# Interface mutations in a minibinder against a bacterial SRPBCC family protein

The target is a bacterial SRPBCC family protein.

Target sequence: MSRAFAVTRDIDRPVDQVWARLTDWDRAAPWLGVDAILADGATAVGTTLRFTARGKERVSEIAALDPGRSVTLRSRQGGVTADYTYAVEPAGPGSRVTLVADVATRGAWSLAGPAIRAAIRRTDAGQLDAFDRELAVT

Starting binder sequence: EESEESSEELKREIYRLIEEIKEKATFLEGIREELLEFVSEQAEKMSLSEIVEYLKKLLEELD

Here is the predicted structure of the unmutated complex.
């Protein structure tokens, strides 16, 4: 996979609070930048997340999980696979949250790999700023 | 040697195909703008006909 982006944000909240909010999928739509999201089960590898945005439905899968520490969401369409890895760790009394987006391409889409990575970066690199803002309104 | 009329038809087809890709892509928001830039760069290396065929292949792979 090739890196589309990696961003880090320090959040002035305890790790357990940040992790709980991050994985509260019912409240994730505003910071994910989608209209709706529904998990088909508990936060576990293989759980499907269904998103609605701009009248379209897409599906992501939890591809990896280290409970309380990191989760990877995988989206796939055609020859494009994107992995979004969120990690939370202590930073003094607060937390450091990291989001890494990695892309794998197959077939004809491989030539357009830079365009795919640029689109993902443009759309999603601001997610952690939005997440911090959502924490502030609770 | 492509005529100017044929060249304009190919350019319109390119824009049309990029719009179809945008409409079918579910998680690649912003792909329209990035594909327009990509095509502009590829036009230095590929004929308009080759770009049309490439975009058709991208669209087919979104199924």

All structures and effects on binding described here are computed, not measured.

## The binder's central loop and third helix

Trial 1 combines K24Y and L62Q. Binder Lys24 makes a backbone hydrogen bond to target Gln77, and binder Leu62 rests against target Gln77 and Trp109. If these mutations are made, the binder is predicted to bind far worse. Tyr24 adds a hydrogen bond to the backbone of target Gly78, but Gln62 has no lasting contact, so the loss of nonpolar cover on Trp109 may be the cost. The starting design remains the current lead, which changes only when a variant outranks it.

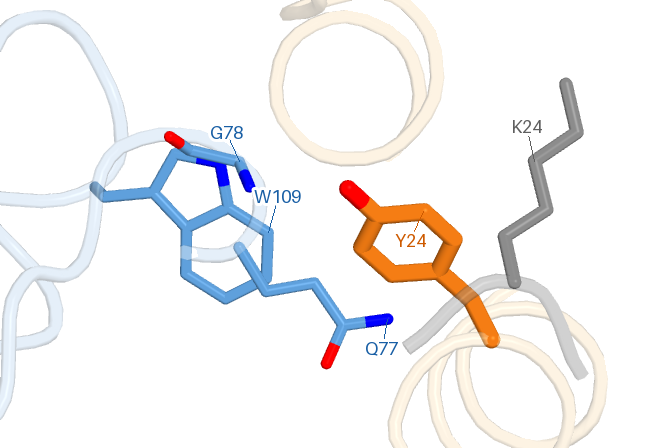
K24Y, with the old side chain in gray, the new one in orange and target Gln77, Gly78 and Trp109 in blue. Dashes in these pictures mark polar contacts in a single prediction; the discussion ignores those that don't recur across predictions.

Trial 2 makes F27Q and E61Y. Binder Phe27 lies against target Arg58, Ser75 to Gln77, Val80 and Ala82, while binder Glu61 meets target Gly107 to Trp109. Benchmarked against the current lead, the variant ranks far lower for predicted binding. It cannot be placed reliably on the target, so contacts offer no explanation, though removing a well-packed aromatic ring is a plausible cause.

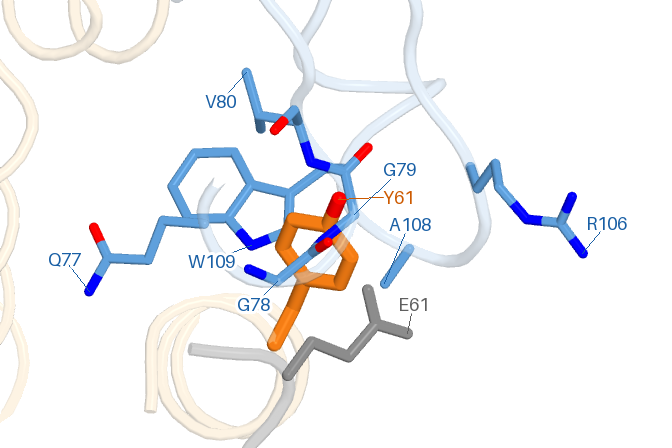
E61Y, with the variant laid onto the earlier design's pose, near target Gln77, Arg106, Ala108 and Trp109.

Trial 3 introduces A25M and T26P in the loop between the binder's first two helices, where Ala25 hydrogen-bonds through its backbone to target Lys56 and Thr26 bonds to target Gln77. The pair improves predicted affinity. Met25 reaches target Trp109 and Ile116, Pro26 leans on Lys56, and binder Phe27 moves from target Ser75 and Arg76 to Val34, Phe51 and Thr52. Added nonpolar burial and a stiffer loop could both contribute. Both mutations enter the current lead.

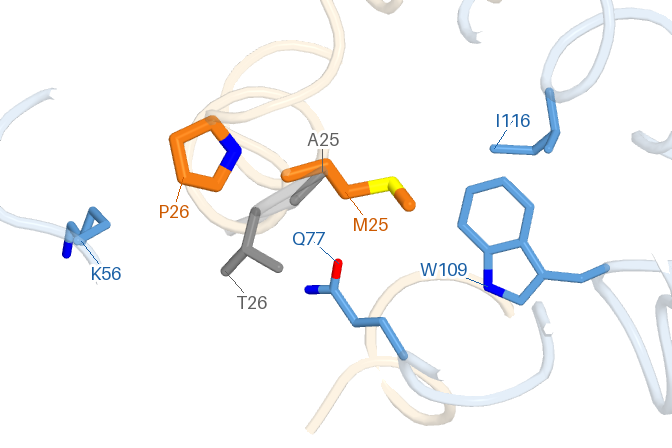
A25M and T26P, with the old binder laid onto the new pose, beside target Lys56, Gln77, Trp109 and Ile116.

Trial 4 pairs F27I with L62K. Binder Phe27 now sits among target Val34, Phe51 to Ala53 and Lys56 to Arg58, and binder Leu62 still touches target Gln77 and Trp109. With these mutations, the binder is expected to bind worse. Ile27 settles instead on target Gln77 and Val80, and Lys62 only grazes the target. Either vacated patch could account for the decline.

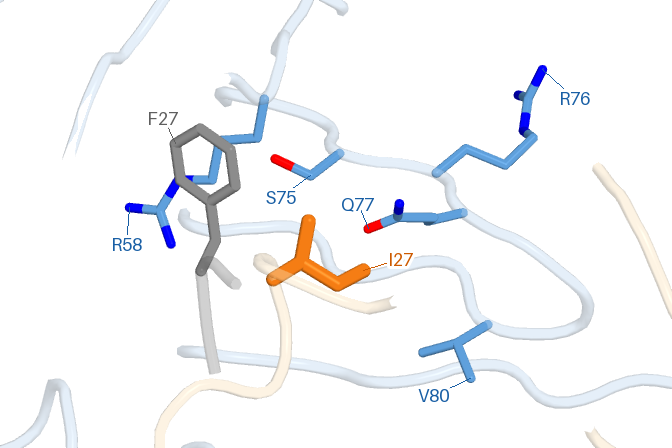
F27I, with the old binder laid onto the new pose, near target Arg58, Gln77 and Val80.

## Contacts along the target's helical face

Trial 5 tests E29Q and E34Q. Binder Glu29 makes a backbone hydrogen bond to target Thr123. Glu34, in the binder's second helix, lies across target Ala115, Ala118 and Ala119 and forms a salt bridge with Arg122. The variant ranks about level with the current lead for predicted binding and is not kept. Gln29 retains the backbone bond, and Gln34 covers the alanines without the salt bridge, suggesting that shape matters more than charge here.

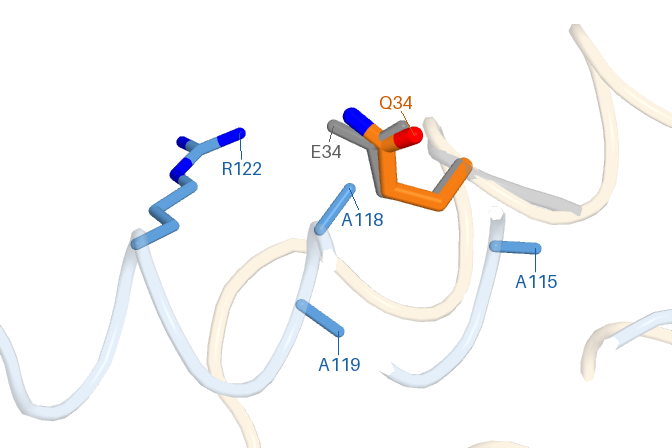
E34Q beside target Ala115, Ala118, Ala119 and Arg122.

Trial 6 makes L28K and Y54F. Binder Leu28 touches target Ala119 and Ile120, while Tyr54, in the binder's third helix, meets target Leu111 and hydrogen-bonds to the backbone of Ala108 and Ala112. The pair leaves predicted affinity about as it is, and the current lead stands. Lys28 lies against target Ile116 and Ile120, its methylenes perhaps standing in for leucine despite the like charge of target Arg58 nearby. Phe54 keeps the ring contacts, so the hydroxyl appears dispensable.

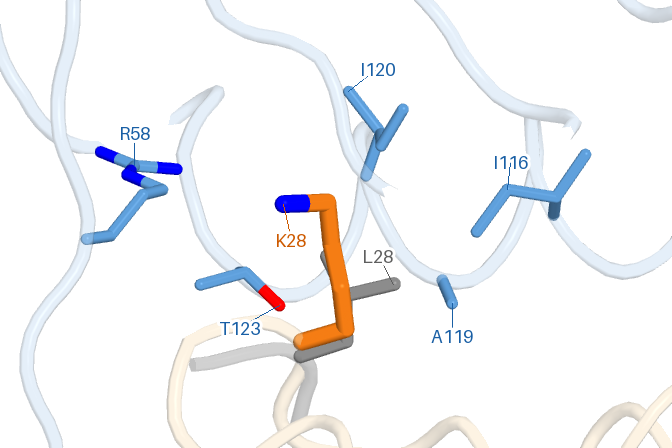
L28K among target Arg58, Ile116, Ala119, Ile120 and Thr123.

Trial 7 combines E34T and E61L. Binder Glu34 spans the target's alanine patch and Arg122, and binder Glu61 hydrogen-bonds to the backbone of target Ala108. If both are replaced, modelled binding is worse. Thr34 stays on the patch and bonds to the backbone of target Ala115, while the salt bridge passes to binder Glu37. Leu61 touches target Ala108 and Trp109 but lacks the old hydrogen bond. That loss or threonine's shorter reach may be responsible.

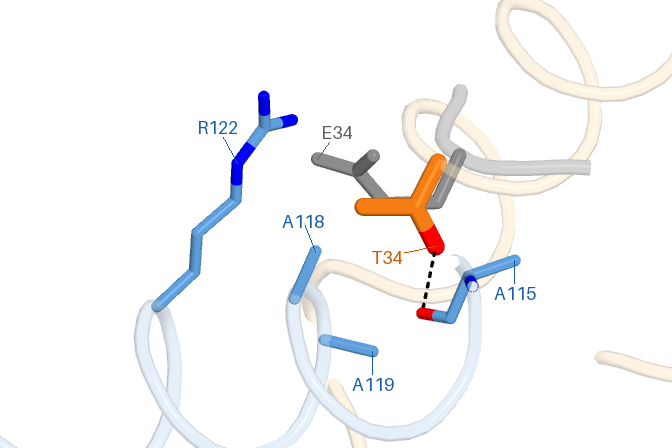
E34T with target Ala115, Ala118, Ala119 and Arg122.

Trial 8 introduces E34D on the same alanine patch and L62Y where binder Leu62 meets target Gln77 and Trp109. Against the current lead, the variant ranks far lower for computed binding. Asp34 keeps the salt bridge, and Tyr62 adds target Gly78 to the leucine's contacts, but binder Ile21 and Met25 lose target Trp109 and Ile116, respectively. The bulkier ring may disturb its neighbors, although the contacts do not fully explain so large a drop.

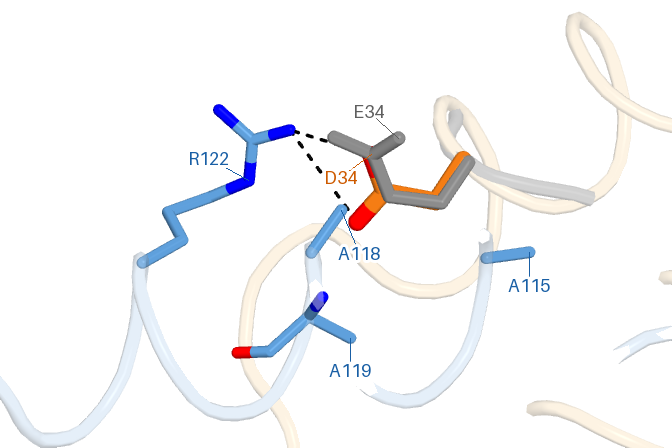
E34D facing target Ala115, Ala118, Ala119 and Arg122.

Trial 9 tests F27M and L58F. Binder Phe27 occupies the site around target Phe51, and binder Leu58 lies on target Ala108 and Trp109, with a backbone hydrogen bond to the latter. The pair greatly weakens predicted affinity. Met27 holds target Val34, Phe51 and Ala53 but not Thr52 or Lys56 to Arg58, and Phe58 gains target Ala112 while losing the backbone bond. Methionine probably underfills its site, and phenylalanine may crowd Trp109.

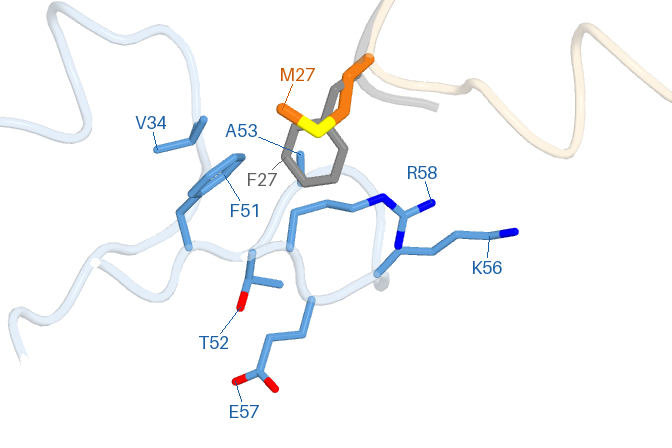
F27M among target Val34, Phe51, Ala53, Lys56 and Arg58.

Trial 10 pairs E34D with F38Y, both in the binder's second helix. Glu34 covers the target's alanine patch, and Phe38 contacts target Leu111 and Ala112. With these mutations, the binder is predicted to bind far worse. Asp34 retains the salt bridge, and Tyr38 adds a hydrogen bond to the Leu111 backbone, so the contacts reveal no clear cause. The parallel with trial 8 casts suspicion on the shorter aspartate, though neither trial isolates it.

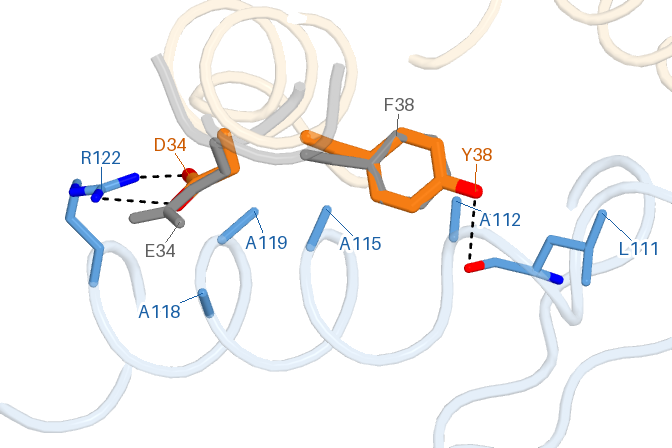
E34D and F38Y along target Leu111, Ala112, Ala115, Ala119 and Arg122.

Trial 11 makes E34I and Y54M, replacing the binder glutamate paired with target Arg122 and the tyrosine bonded to target Ala108 and Ala112. Benchmarked against the current lead, the variant ranks far lower for modelled binding. Ile34 touches only target Ala115 and Ala119, and Met54 only target Leu111. The binder shifts, drawing its Phe27 off target Val34 and Phe51. A short, branched residue at position 34 may seat the helix poorly.

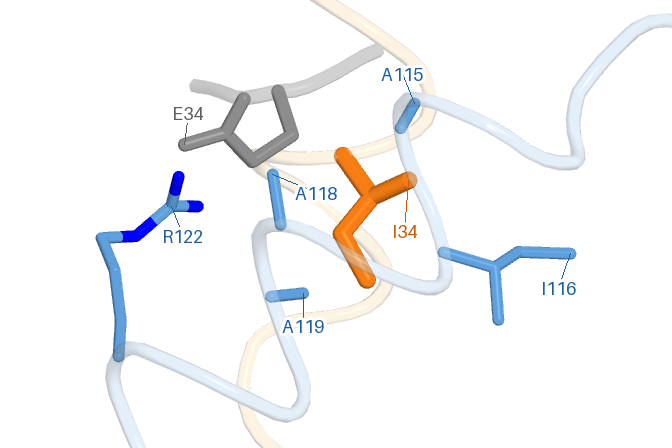
E34I beside target Ala115, Ile116, Ala118, Ala119 and Arg122.

## The surfaces around target Trp109 and Phe51

Trial 12 introduces I21V and L58Y. Ile21, in the binder's first helix, and Leu58, in its third, both touch target Trp109. The pair weakens predicted affinity. Val21 makes no persistent contact, and Tyr58 hydrogen-bonds to the backbone of target Ala108 while binder Tyr54 loses its bonds there and at target Ala112. Valine may be too short, and an aromatic at position 58 may again be too large.

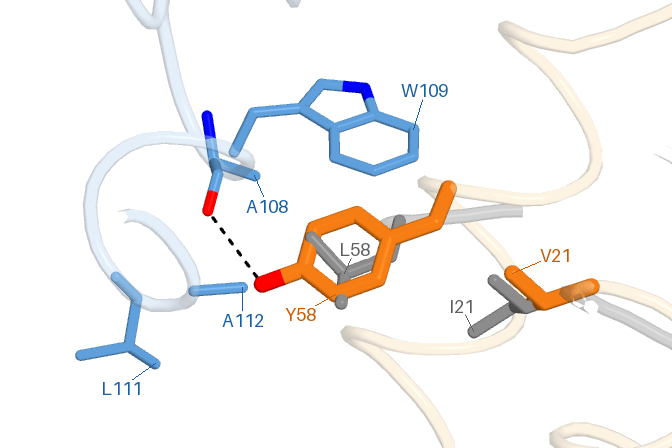
I21V and L58Y around target Ala108, Trp109, Leu111 and Ala112.

Trial 13 combines M25Q and L62Q. Binder Met25 bridges target Trp109 and Ile116, and binder Leu62 bridges target Trp109 and Gln77. If both become glutamine, the binder is expected to bind far worse. Gln25 merely brushes Gln77, and Gln62 keeps only Trp109. Because the side chains change little in size, the likely problem is placing polar amides on a nonpolar surface.

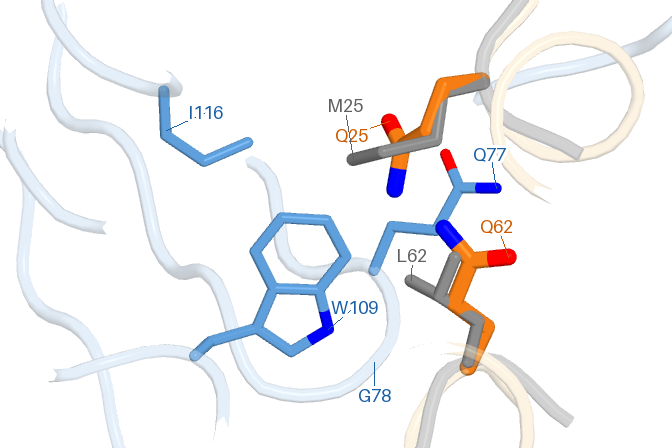
M25Q and L62Q near target Gln77, Gly78, Trp109 and Ile116.

Trial 14 tests M25A and F27Q, changing the binder loop residues that contact target Trp109 and Phe51, respectively. The variant ranks far below the current lead for predicted binding. Ala25 touches only target Gln77, while Gln27 lies against target Arg58 and Gln77 and bonds to the Val59 backbone. New salt bridges form elsewhere, but they apparently cannot replace the lost hydrophobic packing.

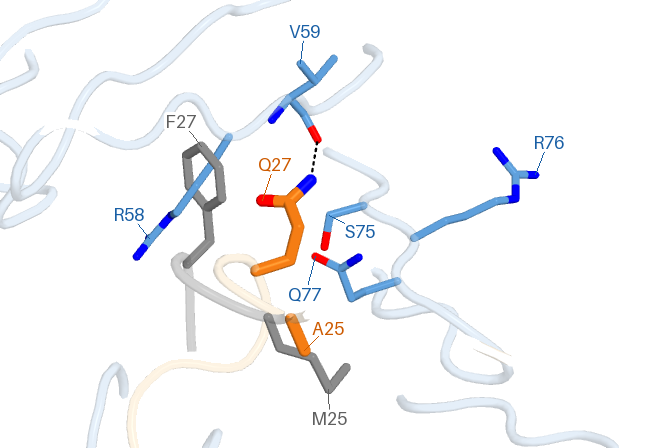
M25A and F27Q, with the old binder laid onto the new pose, near target Arg58, Val59 and Gln77.

Trial 15 makes I21Y and F27K, where binder Ile21 adjoins target Trp109 and binder Phe27 rests by target Val34 and Phe51. The pair sharply lowers computed affinity. No dependable bound arrangement emerges, so any reason is tentative: lysine puts a charge near target Lys56 and Arg58, and tyrosine may not fit beside Trp109.

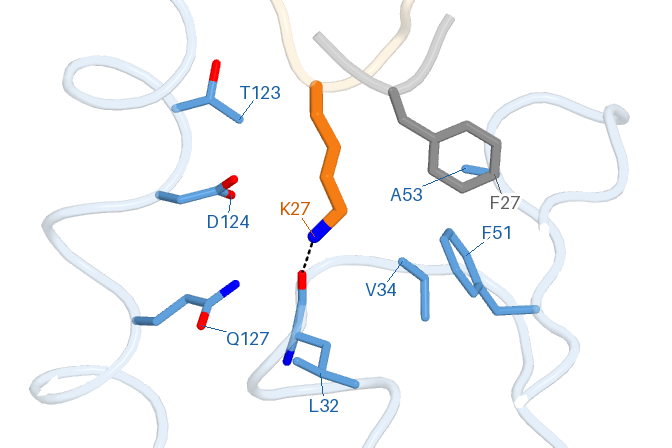
F27K with target Leu32, Val34, Phe51, Ala53 and Asp124.

## The edges near target Arg54 and Leu111

Trial 16 pairs E29D with Y54I. Binder Glu29 has only its backbone bond to target Thr123, and binder Tyr54 contacts target Ala108, Leu111 and Ala112. If these mutations are made, the binder is predicted to bind better. Asp29 forms a salt bridge with target Arg54 and nestles against Thr123. Ile54 touches only Leu111, while binder Leu58 gains target Ala112. The charge pair and a more compact residue at position 54 may each help, but their effects cannot be separated. Both mutations join the current lead.

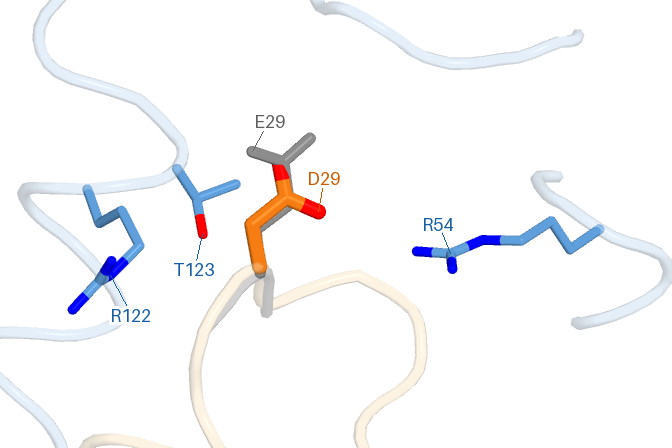
E29D near target Arg54, Arg122 and Thr123.

Trial 17 introduces F27N and L58M. Binder Phe27 remains in the site around target Phe51, and binder Leu58 covers target Ala108, Trp109 and Ala112. Benchmarked against the current lead, the variant ranks lower for predicted binding. Met58 preserves the leucine's contacts, whereas Asn27 makes only a hydrogen bond to target Gln77, so the missing ring is the likelier cause.

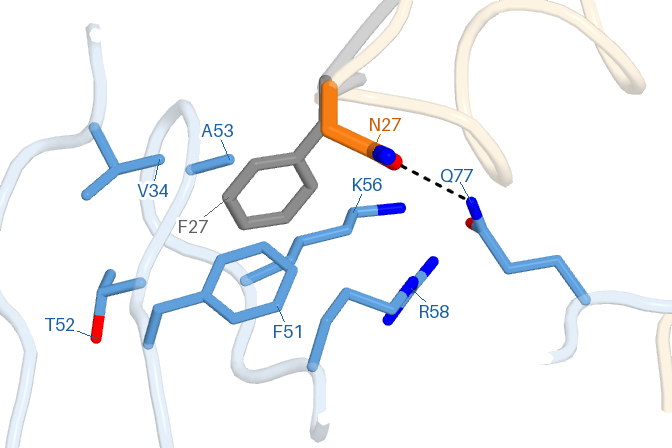
F27N among target Val34, Phe51, Lys56, Arg58 and Gln77.

Trial 18 tests I54W and D63Y. Binder Ile54 sits on target Leu111, and the binder's terminal Asp63 just skims target Gly78. The pair greatly weakens modelled affinity. Trp54 adds target Ala108 and Ala112, and Tyr63 finds no stable partner. Target Trp109 loses its contact with binder Ile21 and its hydrogen bond to binder Leu58, suggesting that the large indole at position 54 displaces nearby packing.

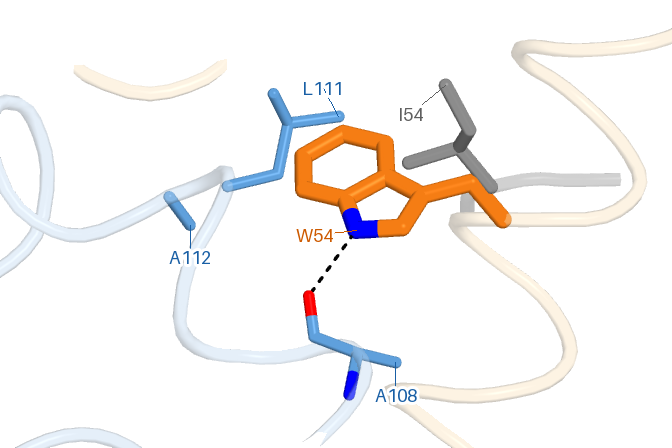
I54W beside target Ala108, Leu111 and Ala112.

Trial 19 combines L28F and G30Q. Binder Leu28 contacts target Ala119 and Ile120, and binder Gly30 scarcely reaches target Arg122. With both mutations, the binder is expected to bind worse. Phe28 trades Ala119 for target Ile116, which binder Met25 no longer touches, and Gln30 lies against Arg122. A similar trade is tolerated in trial 6, so the ring's bulk or the loss of glycine's flexibility is a more plausible reason.

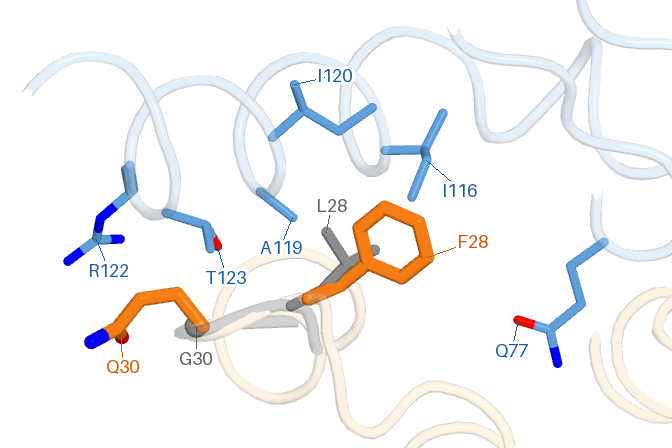
L28F and G30Q near target Ile116, Ala119, Ile120 and Arg122.

## The interface as a whole

The best design overall comes from trial 16. It carries A25M, T26P, E29D and Y54I and ranks far above the starting design for predicted binding.

Final binder sequence: EESEESSEELKREIYRLIEEIKEKMPFLDGIREELLEFVSEQAEKMSLSEIVEILKKLLEELD

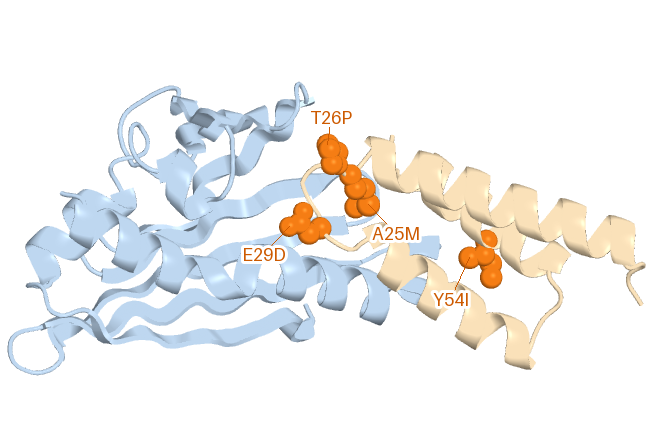
The whole final complex, with the target in pale blue, the binder in pale orange and side chains that differ from the start as orange spheres.

Because mutations come in pairs, the preferences of single positions are inferences. The predictions favor a binder loop with phenylalanine at position 27, set against target Val34, Phe51 and the adjoining strands; every variant that replaces it ranks lower. Alongside it they favor methionine at 25, proline at 26 and aspartate at 29, the last facing target Arg54. Around target Trp109, they favor medium-sized nonpolar side chains, supplied by binder Ile21, Met25, Leu58 and Leu62, with binder Glu61 bonding to the nearby target backbone.

On the target's alanine patch, the predictions favor the length of glutamate or glutamine at binder position 34 over aspartate, threonine or isoleucine. Beside target Leu111, they support phenylalanine at binder position 38 and a compact nonpolar residue at 54, which needs no hydroxyl. Binder position 28 accepts leucine or lysine. The changes to avoid are polar residues at binder positions 25, 27 and 62, aromatic rings at 21, 28, 58 and 62, and tryptophan at 54. Extra hydrogen bonds or salt bridges do not rescue predicted binding in variants that give up the central hydrophobic packing.